This site poses two chemical problems side by side. A largely hydrophobic helical surface needs shielding from water, and next to it runs a β-strand whose backbone NH and carbonyl groups need hydrogen-bond partners. The target is an orphan protein from Pseudoalteromonas (possibly just one domain of it), and the binder is a 65-residue miniprotein.

Target sequence: MLENTKLIDLVFGRIVKTVLKLILKFLQQNAEHIYCEFSMSYNYNGSLIQIAHPVQSISVNKSNVIFADKTGLKNTRFATNSDARLFVNWLKTS

Starting binder: MKIYITEIISKKGFPVLTIRLKIPLSYSKIKKIFSNALKILKRLYKENIGDDDDPDFYLRIEQIA

Folding the sequences together gives this model.
Amino acid sequence: MLENTKLIDLVFGRIVKTVLKLILKFLQQNAEHIYCEFSMSYNYNGSLIQIAHPVQSISVNKSNVIFADKTGLKNTRFATNSDARLFVNWLKTS
Amino acid sequence: MKIYITEIISKKGFPVLTIRLKIPLSYSKIKKIFSNALKILKRLYKENIGDDDDPDFYLRIEQIA
Repeated sequence: MLENTKLIDLVFGRIVKTVLKLILKFLQQNAEHIYCEFSMSYNYNGSLIQIAHPVQSISVNKSNVIFADKTGLKNTRFATNSDARLFVNWLKTS
Repeated sequence: MKIYITEIISKKGFPVLTIRLKIPLSYSKIKKIFSNALKILKRLYKENIGDDDDPDFYLRIEQIA
């Protein structure tokens, strides 16, 4: 079940991004001038990583990911290089 | 222009998505848009994850200006 937990977290992260895109589309359909700031949570083994968009930079060293978001630099350590790569891919996907 | 803080929150109490909006729409219109998005989230969760039952997600919407 540990492999299923990782798949569930990944699929959920993608669903959240899809819902955000839909919310932005609905808002833009109803108003000409909107300003929004958003943050998301990425779930990794029960821990939450908060991302306050936009992400300005990403640096990866093996299983460590350092990223800069609106609140500053954050350092997140993953159990494996593969887990770190999945998180980085999720950060980069619009 | 009005300012809202909107959140989609999981049943476990953690925020999934937080959006701060500056927009010329009424609270009732914001609630309608986000309620529709919440229904879509619940459907996508069930279709793609589907294991446990119904994830309870809920909205919190606060107008702050």

The binder's second strand pairs with the target's strand around Y35, E37 and S39, while its helix lies along the target's helical face from I8 to N30. Each mutant is built on the working design, meaning the best so far, and compared with it. All structures and changes in binding here are predictions, not measurements.

## Mutant 1: N36K/L41F

With both helix changes in place, predicted binding is improved. Binder N36 has no consistent partner, whereas K36 lies against target F26, something the methylene chain of lysine allows. Binder L41 touches target V19, and the larger F41 reaches I15 as well. A few contacts fade, including binder F57 with target F12, while binder N48 picks up target V11.

Both changes plausibly cover more nonpolar surface, but this mutant cannot apportion the credit. The pair goes into the working design.

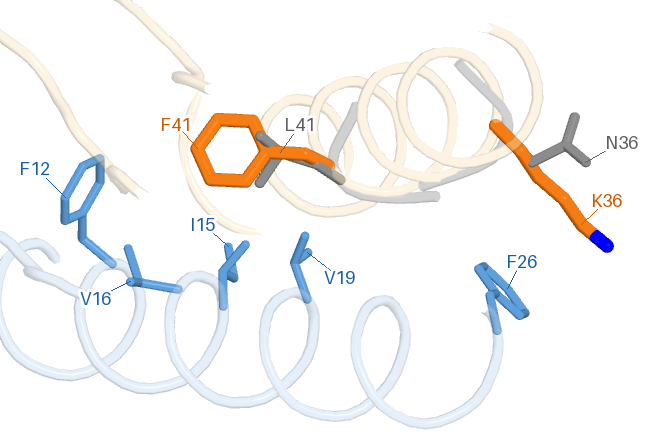
L41F and N36K near target F12, I15, V16, V19 and F26, with old side chains gray, new ones orange and target residues blue. Throughout, dashed lines are the polar contacts of just the one model drawn; a bond that most other predictions lack is treated as absent in the text.

## Mutant 2: P15L/I33T

This pair ranks lower. In the binder's loop, the backbone at P15 hydrogen-bonds to target S41 and Q50, and with leucine only the S41 bond remains. On the helix, I33 meets target F26, L27 and N30, while the shorter T33 loses N30 and brings a hydroxyl to a greasy patch. Either a looser loop or poorer helix packing could be responsible, and neither change is kept.

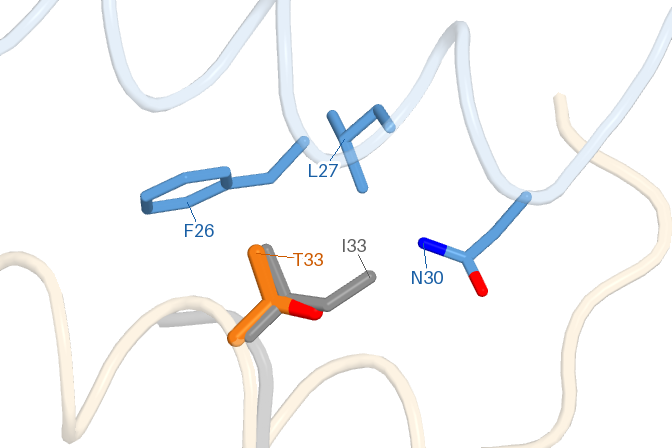
I33T beside target F26, L27 and N30.

## Mutant 3: L17T/K22F

These two changes in the pairing strand give a predicted loss. Binder L17 rests against target L20, and threonine trades that for a hydrogen bond to the backbone of target S39. F22 keeps lysine's backbone pairing and side-chain contact with target Y35, and adds E37. Nearby, binder I23 comes away from target L27 and A31.

Giving up hydrophobic contact at 17 is a reasonable suspect, though the changes are not separated here. Both are dropped.

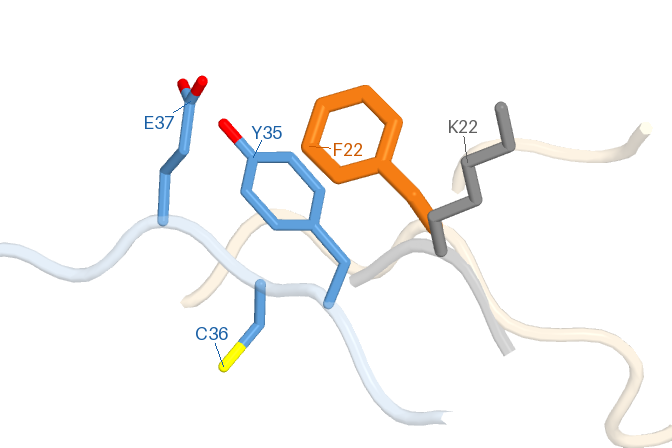
K22F with target Y35, C36 and E37.

## Mutant 4: F14R

The predicted effect is positive. Binder F14 sits in a loop against target L48, which the arginine only grazes. Meanwhile, a backbone hydrogen bond appears between binder V16 and target S41, and binder I49 regains target I8.

Arginine may suit a partly exposed loop and let the adjoining strand settle, but its own contacts do not explain the gain. R14 joins the working design.

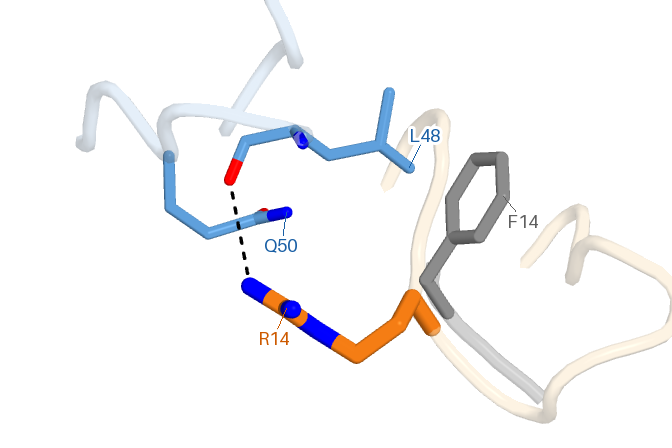
F14R near target L48 and Q50.

## Mutant 5: A37G

Predicted binding is essentially unchanged. The methyl of binder A37, on the helix, touches target I23, while glycine makes only glancing contact with V19 and I23. Binder I19 also loses target I23, and binder F34 gains target L27. The methyl seems to contribute little, or that small rearrangement makes up for it. A37 stays.

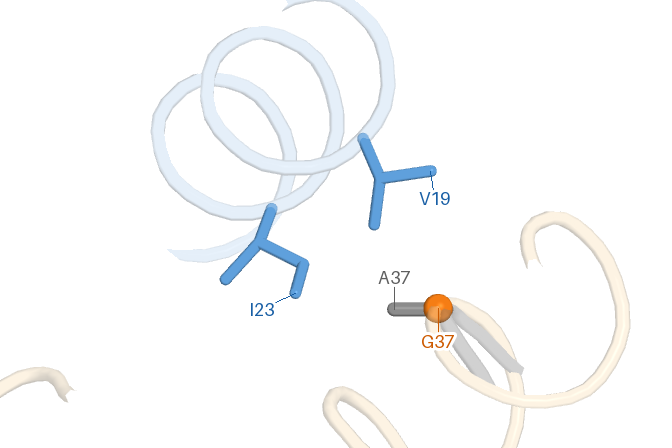
A37G opposite target V19 and I23.

## Mutant 6: S10D

This mutant is predicted to bind better. S10, on the binder's first strand, has no lasting contact with the target, and aspartate merely brushes target L48. The clearer difference is at binder R14, which now hydrogen-bonds to the backbone of target G46 and lies against L48.

The benefit may therefore be indirect, with the carboxylate helping to orient the nearby arginine, although that link is an inference. D10 is carried forward.

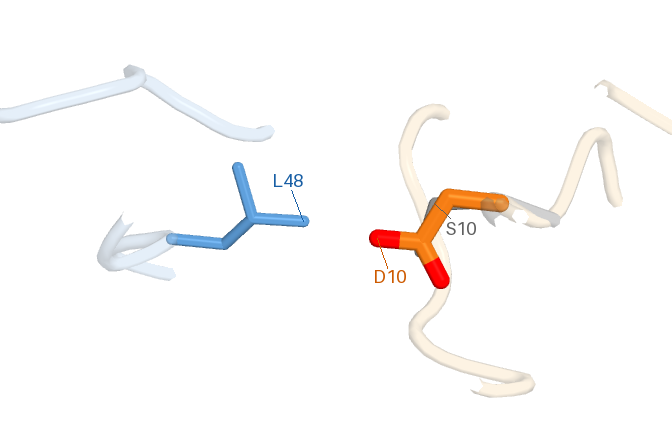
S10D near target L48.

## Mutant 7: V16M

Methionine ranks about level with valine. Near the start of the pairing strand, binder V16 touches target F12 and hydrogen-bonds through its backbone to S41. M16 keeps F12 and the backbone-to-backbone pairing and extends to target L48, but loses a further bond to S41. The extra reach may just offset that loss, and V16 remains.

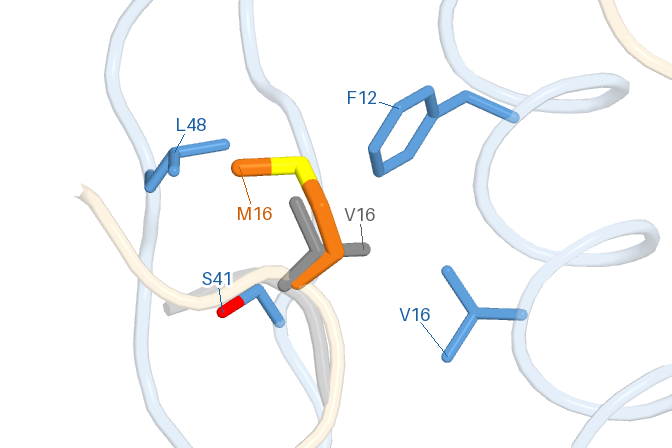
Binder V16M among target F12, V16, S41 and L48.

## Mutant 8: L25Y

Predicted binding is reduced. Binder L25, in the loop between strand and helix, fits against target N30 and A31. Tyrosine keeps those contacts, adds L27 and hydrogen-bonds to the target backbone in that stretch. Its neighbors lose out, however: binder P24 leaves target A31, and binder K29 loses both its hydrogen bond and its packing with target N30.

The ring appears to displace more than it adds, which is why it pays to look beyond the mutated residue. L25 is retained.

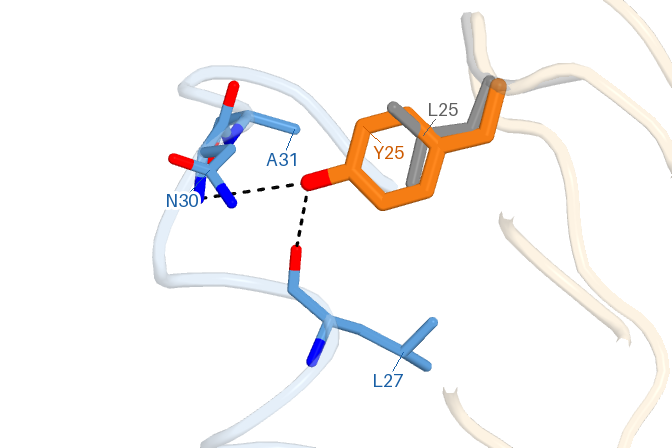
L25Y against target L27, N30 and A31.

## Mutant 9: L17F

The mutant is predicted to bind worse. On the binder's strand, phenylalanine gives up leucine's contact with target L20 and meets V19, I23 and M40 instead. Binder F41 also loses target F12, a contact it has in the current working design.

Hydrophobicity alone is evidently not enough. As with threonine, L20 is abandoned, suggesting that leucine's particular shape matters. L17 stays.

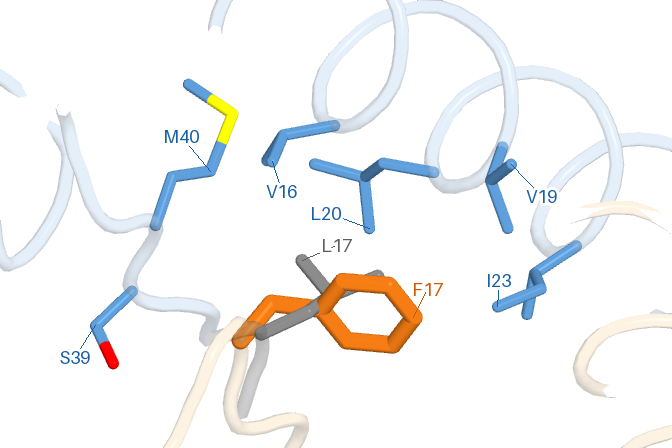
L17F surrounded by target V16, V19, L20, I23, S39 and M40.

## Mutant 10: F41I

The result is a large predicted loss. By now the ring of F41, on the binder's helix, spans target F12, I15, V16 and V19, while isoleucine reaches only I15 and V19. Binder I40 loses target F26 too, and a renewed contact between binder F57 and target F12 does not compensate.

A broad ring seems to fill this hydrophobic hollow better than either isoleucine or the original leucine, and isoleucine's β-branching is also less comfortable in a helix. F41 is kept.

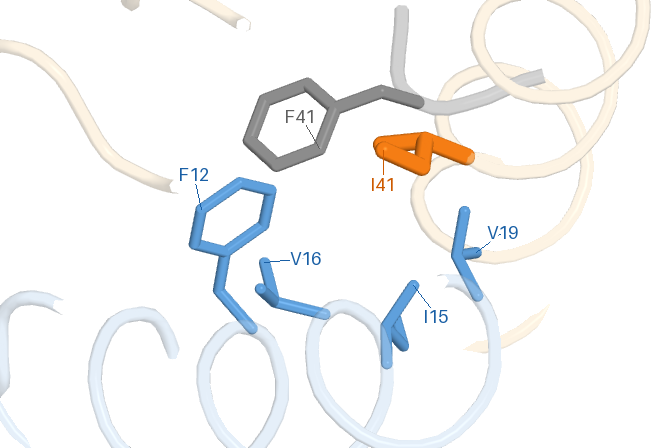
F41I facing target F12, I15, V16 and V19.

## Mutant 11: R20Q

The predicted effect is neutral. Binder R20 pairs with target E37 backbone to backbone, and glutamine does the same. An arginine opposite a glutamate might suggest a salt bridge, but the modelled link is through the main chain, which would explain why the charge is dispensable. The working design keeps R20.

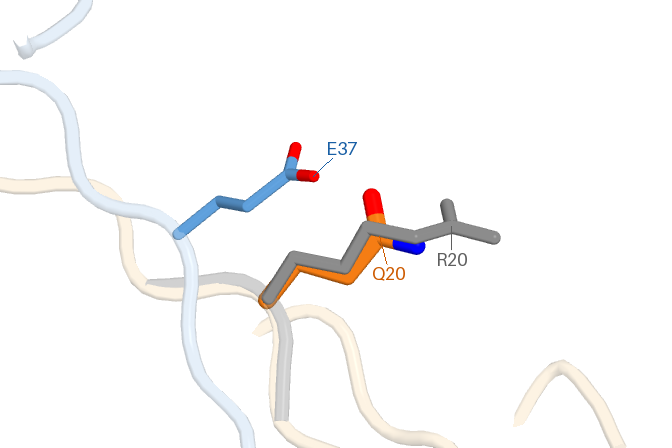
R20Q across from target E37.

## Mutant 12: L17N

Asparagine ranks lower. Where binder L17 sits snugly against target L20, the amide only skims V16, V19, L20, S39 and M40, and binder F41 again loses target F12. A polar group in such nonpolar surroundings probably gives up water without adequate compensation. Threonine, phenylalanine and asparagine all fail to reproduce the fit against L20, so leucine remains.

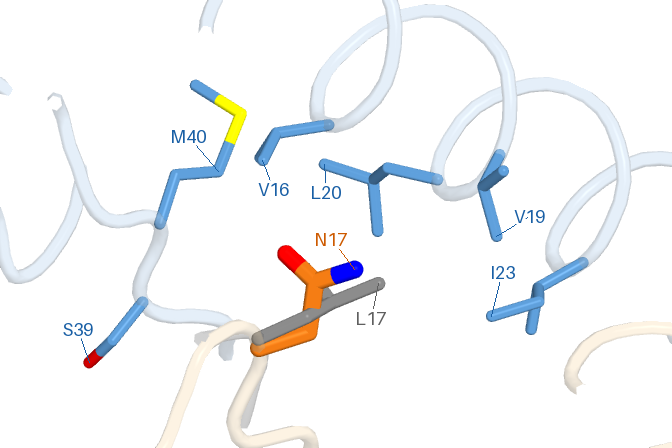
L17N amid target V16, V19, L20, I23, S39 and M40.

## Mutant 13: K22L

There is no clear predicted gain or loss. In the current working design, binder K22 engages target Y35 only through backbone pairing. Leucine preserves this and adds side-chain contact with the tyrosine, apparently to little effect. Such tolerance hints that L17T was the costly half of mutant 3, though leucine is not a direct test of phenylalanine. K22 stays.

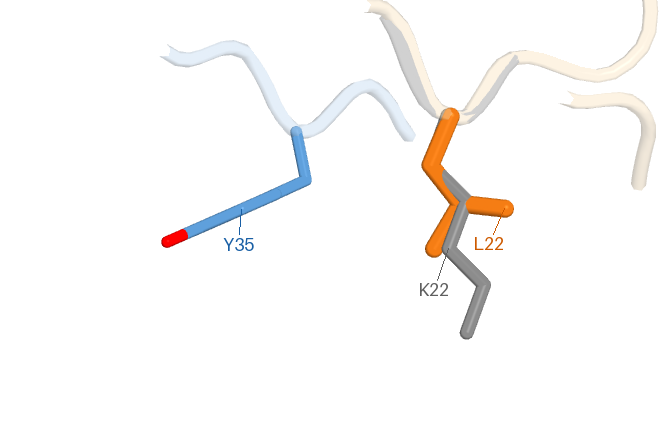
K22L next to target Y35.

## Mutant 14: R20I

Predicted binding is again about the same. Isoleucine at this position in the binder's strand keeps the backbone pairing with target E37 and adds no new contact. Charged, polar and hydrophobic side chains all perform similarly, so the main chain seems to do the work. R20 is left in place.

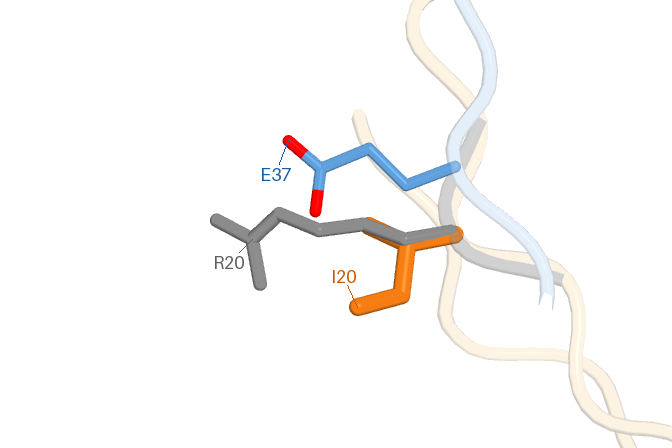
R20I opposite target E37.

## Mutant 15: L21Q

The predicted effect is negative. Binder L21 reaches from the strand to target L27, whereas glutamine leaves it and only brushes Y35 and C36. Binder I23 loses target L27 and A31, and binder L25 loses A31. New contacts from binder L17 to target V19 and binder I19 to target C36 do not make up the difference.

L21 probably holds together a hydrophobic cluster at this end of the strand, and it is retained.

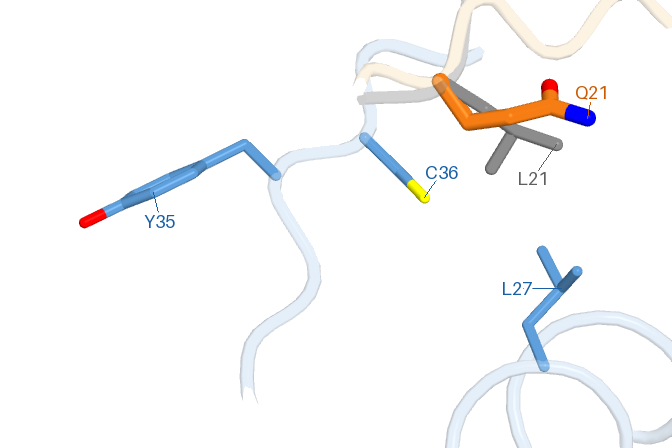
L21Q near target L27, Y35 and C36.

## Mutant 16: K36N

Restoring the original asparagine leaves predicted binding about unchanged. The contact between K36 on the binder's helix and target F26 disappears, and nothing replaces it. This isolates one half of mutant 1 and, albeit in a later background, points to L41F as the main source of that gain. K36 remains in the working design.

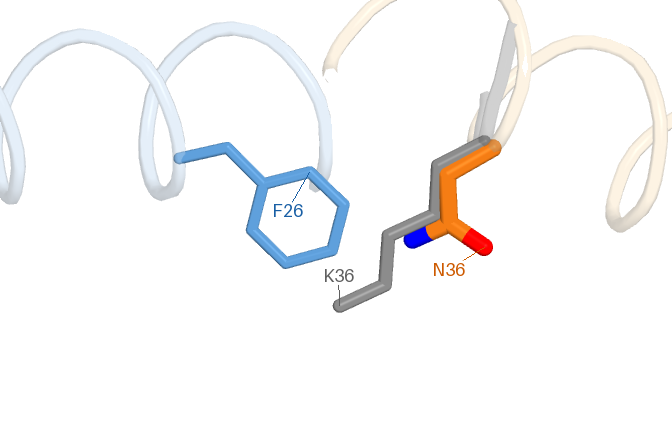
K36N beside target F26.

## What this target wants

The best design overall carries S10D/F14R/N36K/L41F. It ranks far higher than the start, and its interface is modelled with confidence.

Final binder: MKIYITEIIDKKGRPVLTIRLKIPLSYSKIKKIFSKALKIFKRLYKENIGDDDDPDFYLRIEQIA

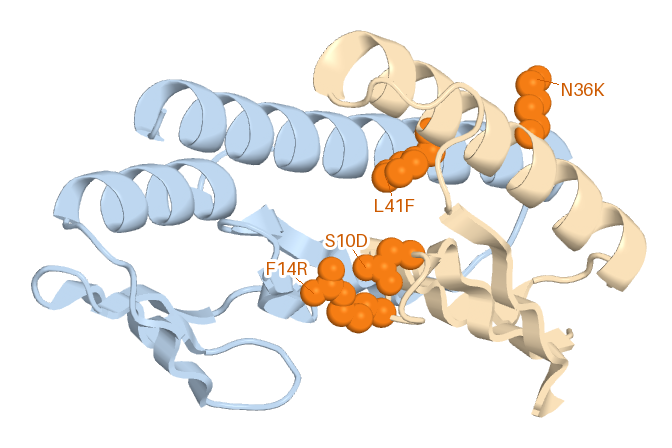
The final complex, with the target pale blue, the binder pale orange and side chains that differ from the start as orange spheres.

The predictions favor a well-fitted hydrophobic core. The strongest case is for an aromatic ring at binder position 41, covering target F12, I15, V16 and V19. Leucine is favored at binder 17 against target L20, at 21 against L27, and at 25 against N30 and A31. Binder P15 and I33 are worth preserving, though they are only tested together.

Along the strand, the models keep backbone pairing from binder 16, 18, 20 and 22 to target S41, S39, E37 and Y35. Side chains at binder 20 and 22 have some freedom, as do 16, 36 and 37 for the changes tried. At the rim, the predictions favor binder R14 together with D10, with the arginine reaching target G46 and L48.

They argue against polar residues at binder 17 or 21, bulky rings at 17 or 25, and a smaller aliphatic side chain at 41. An added contact is a poor bargain when it costs the neighboring residues theirs.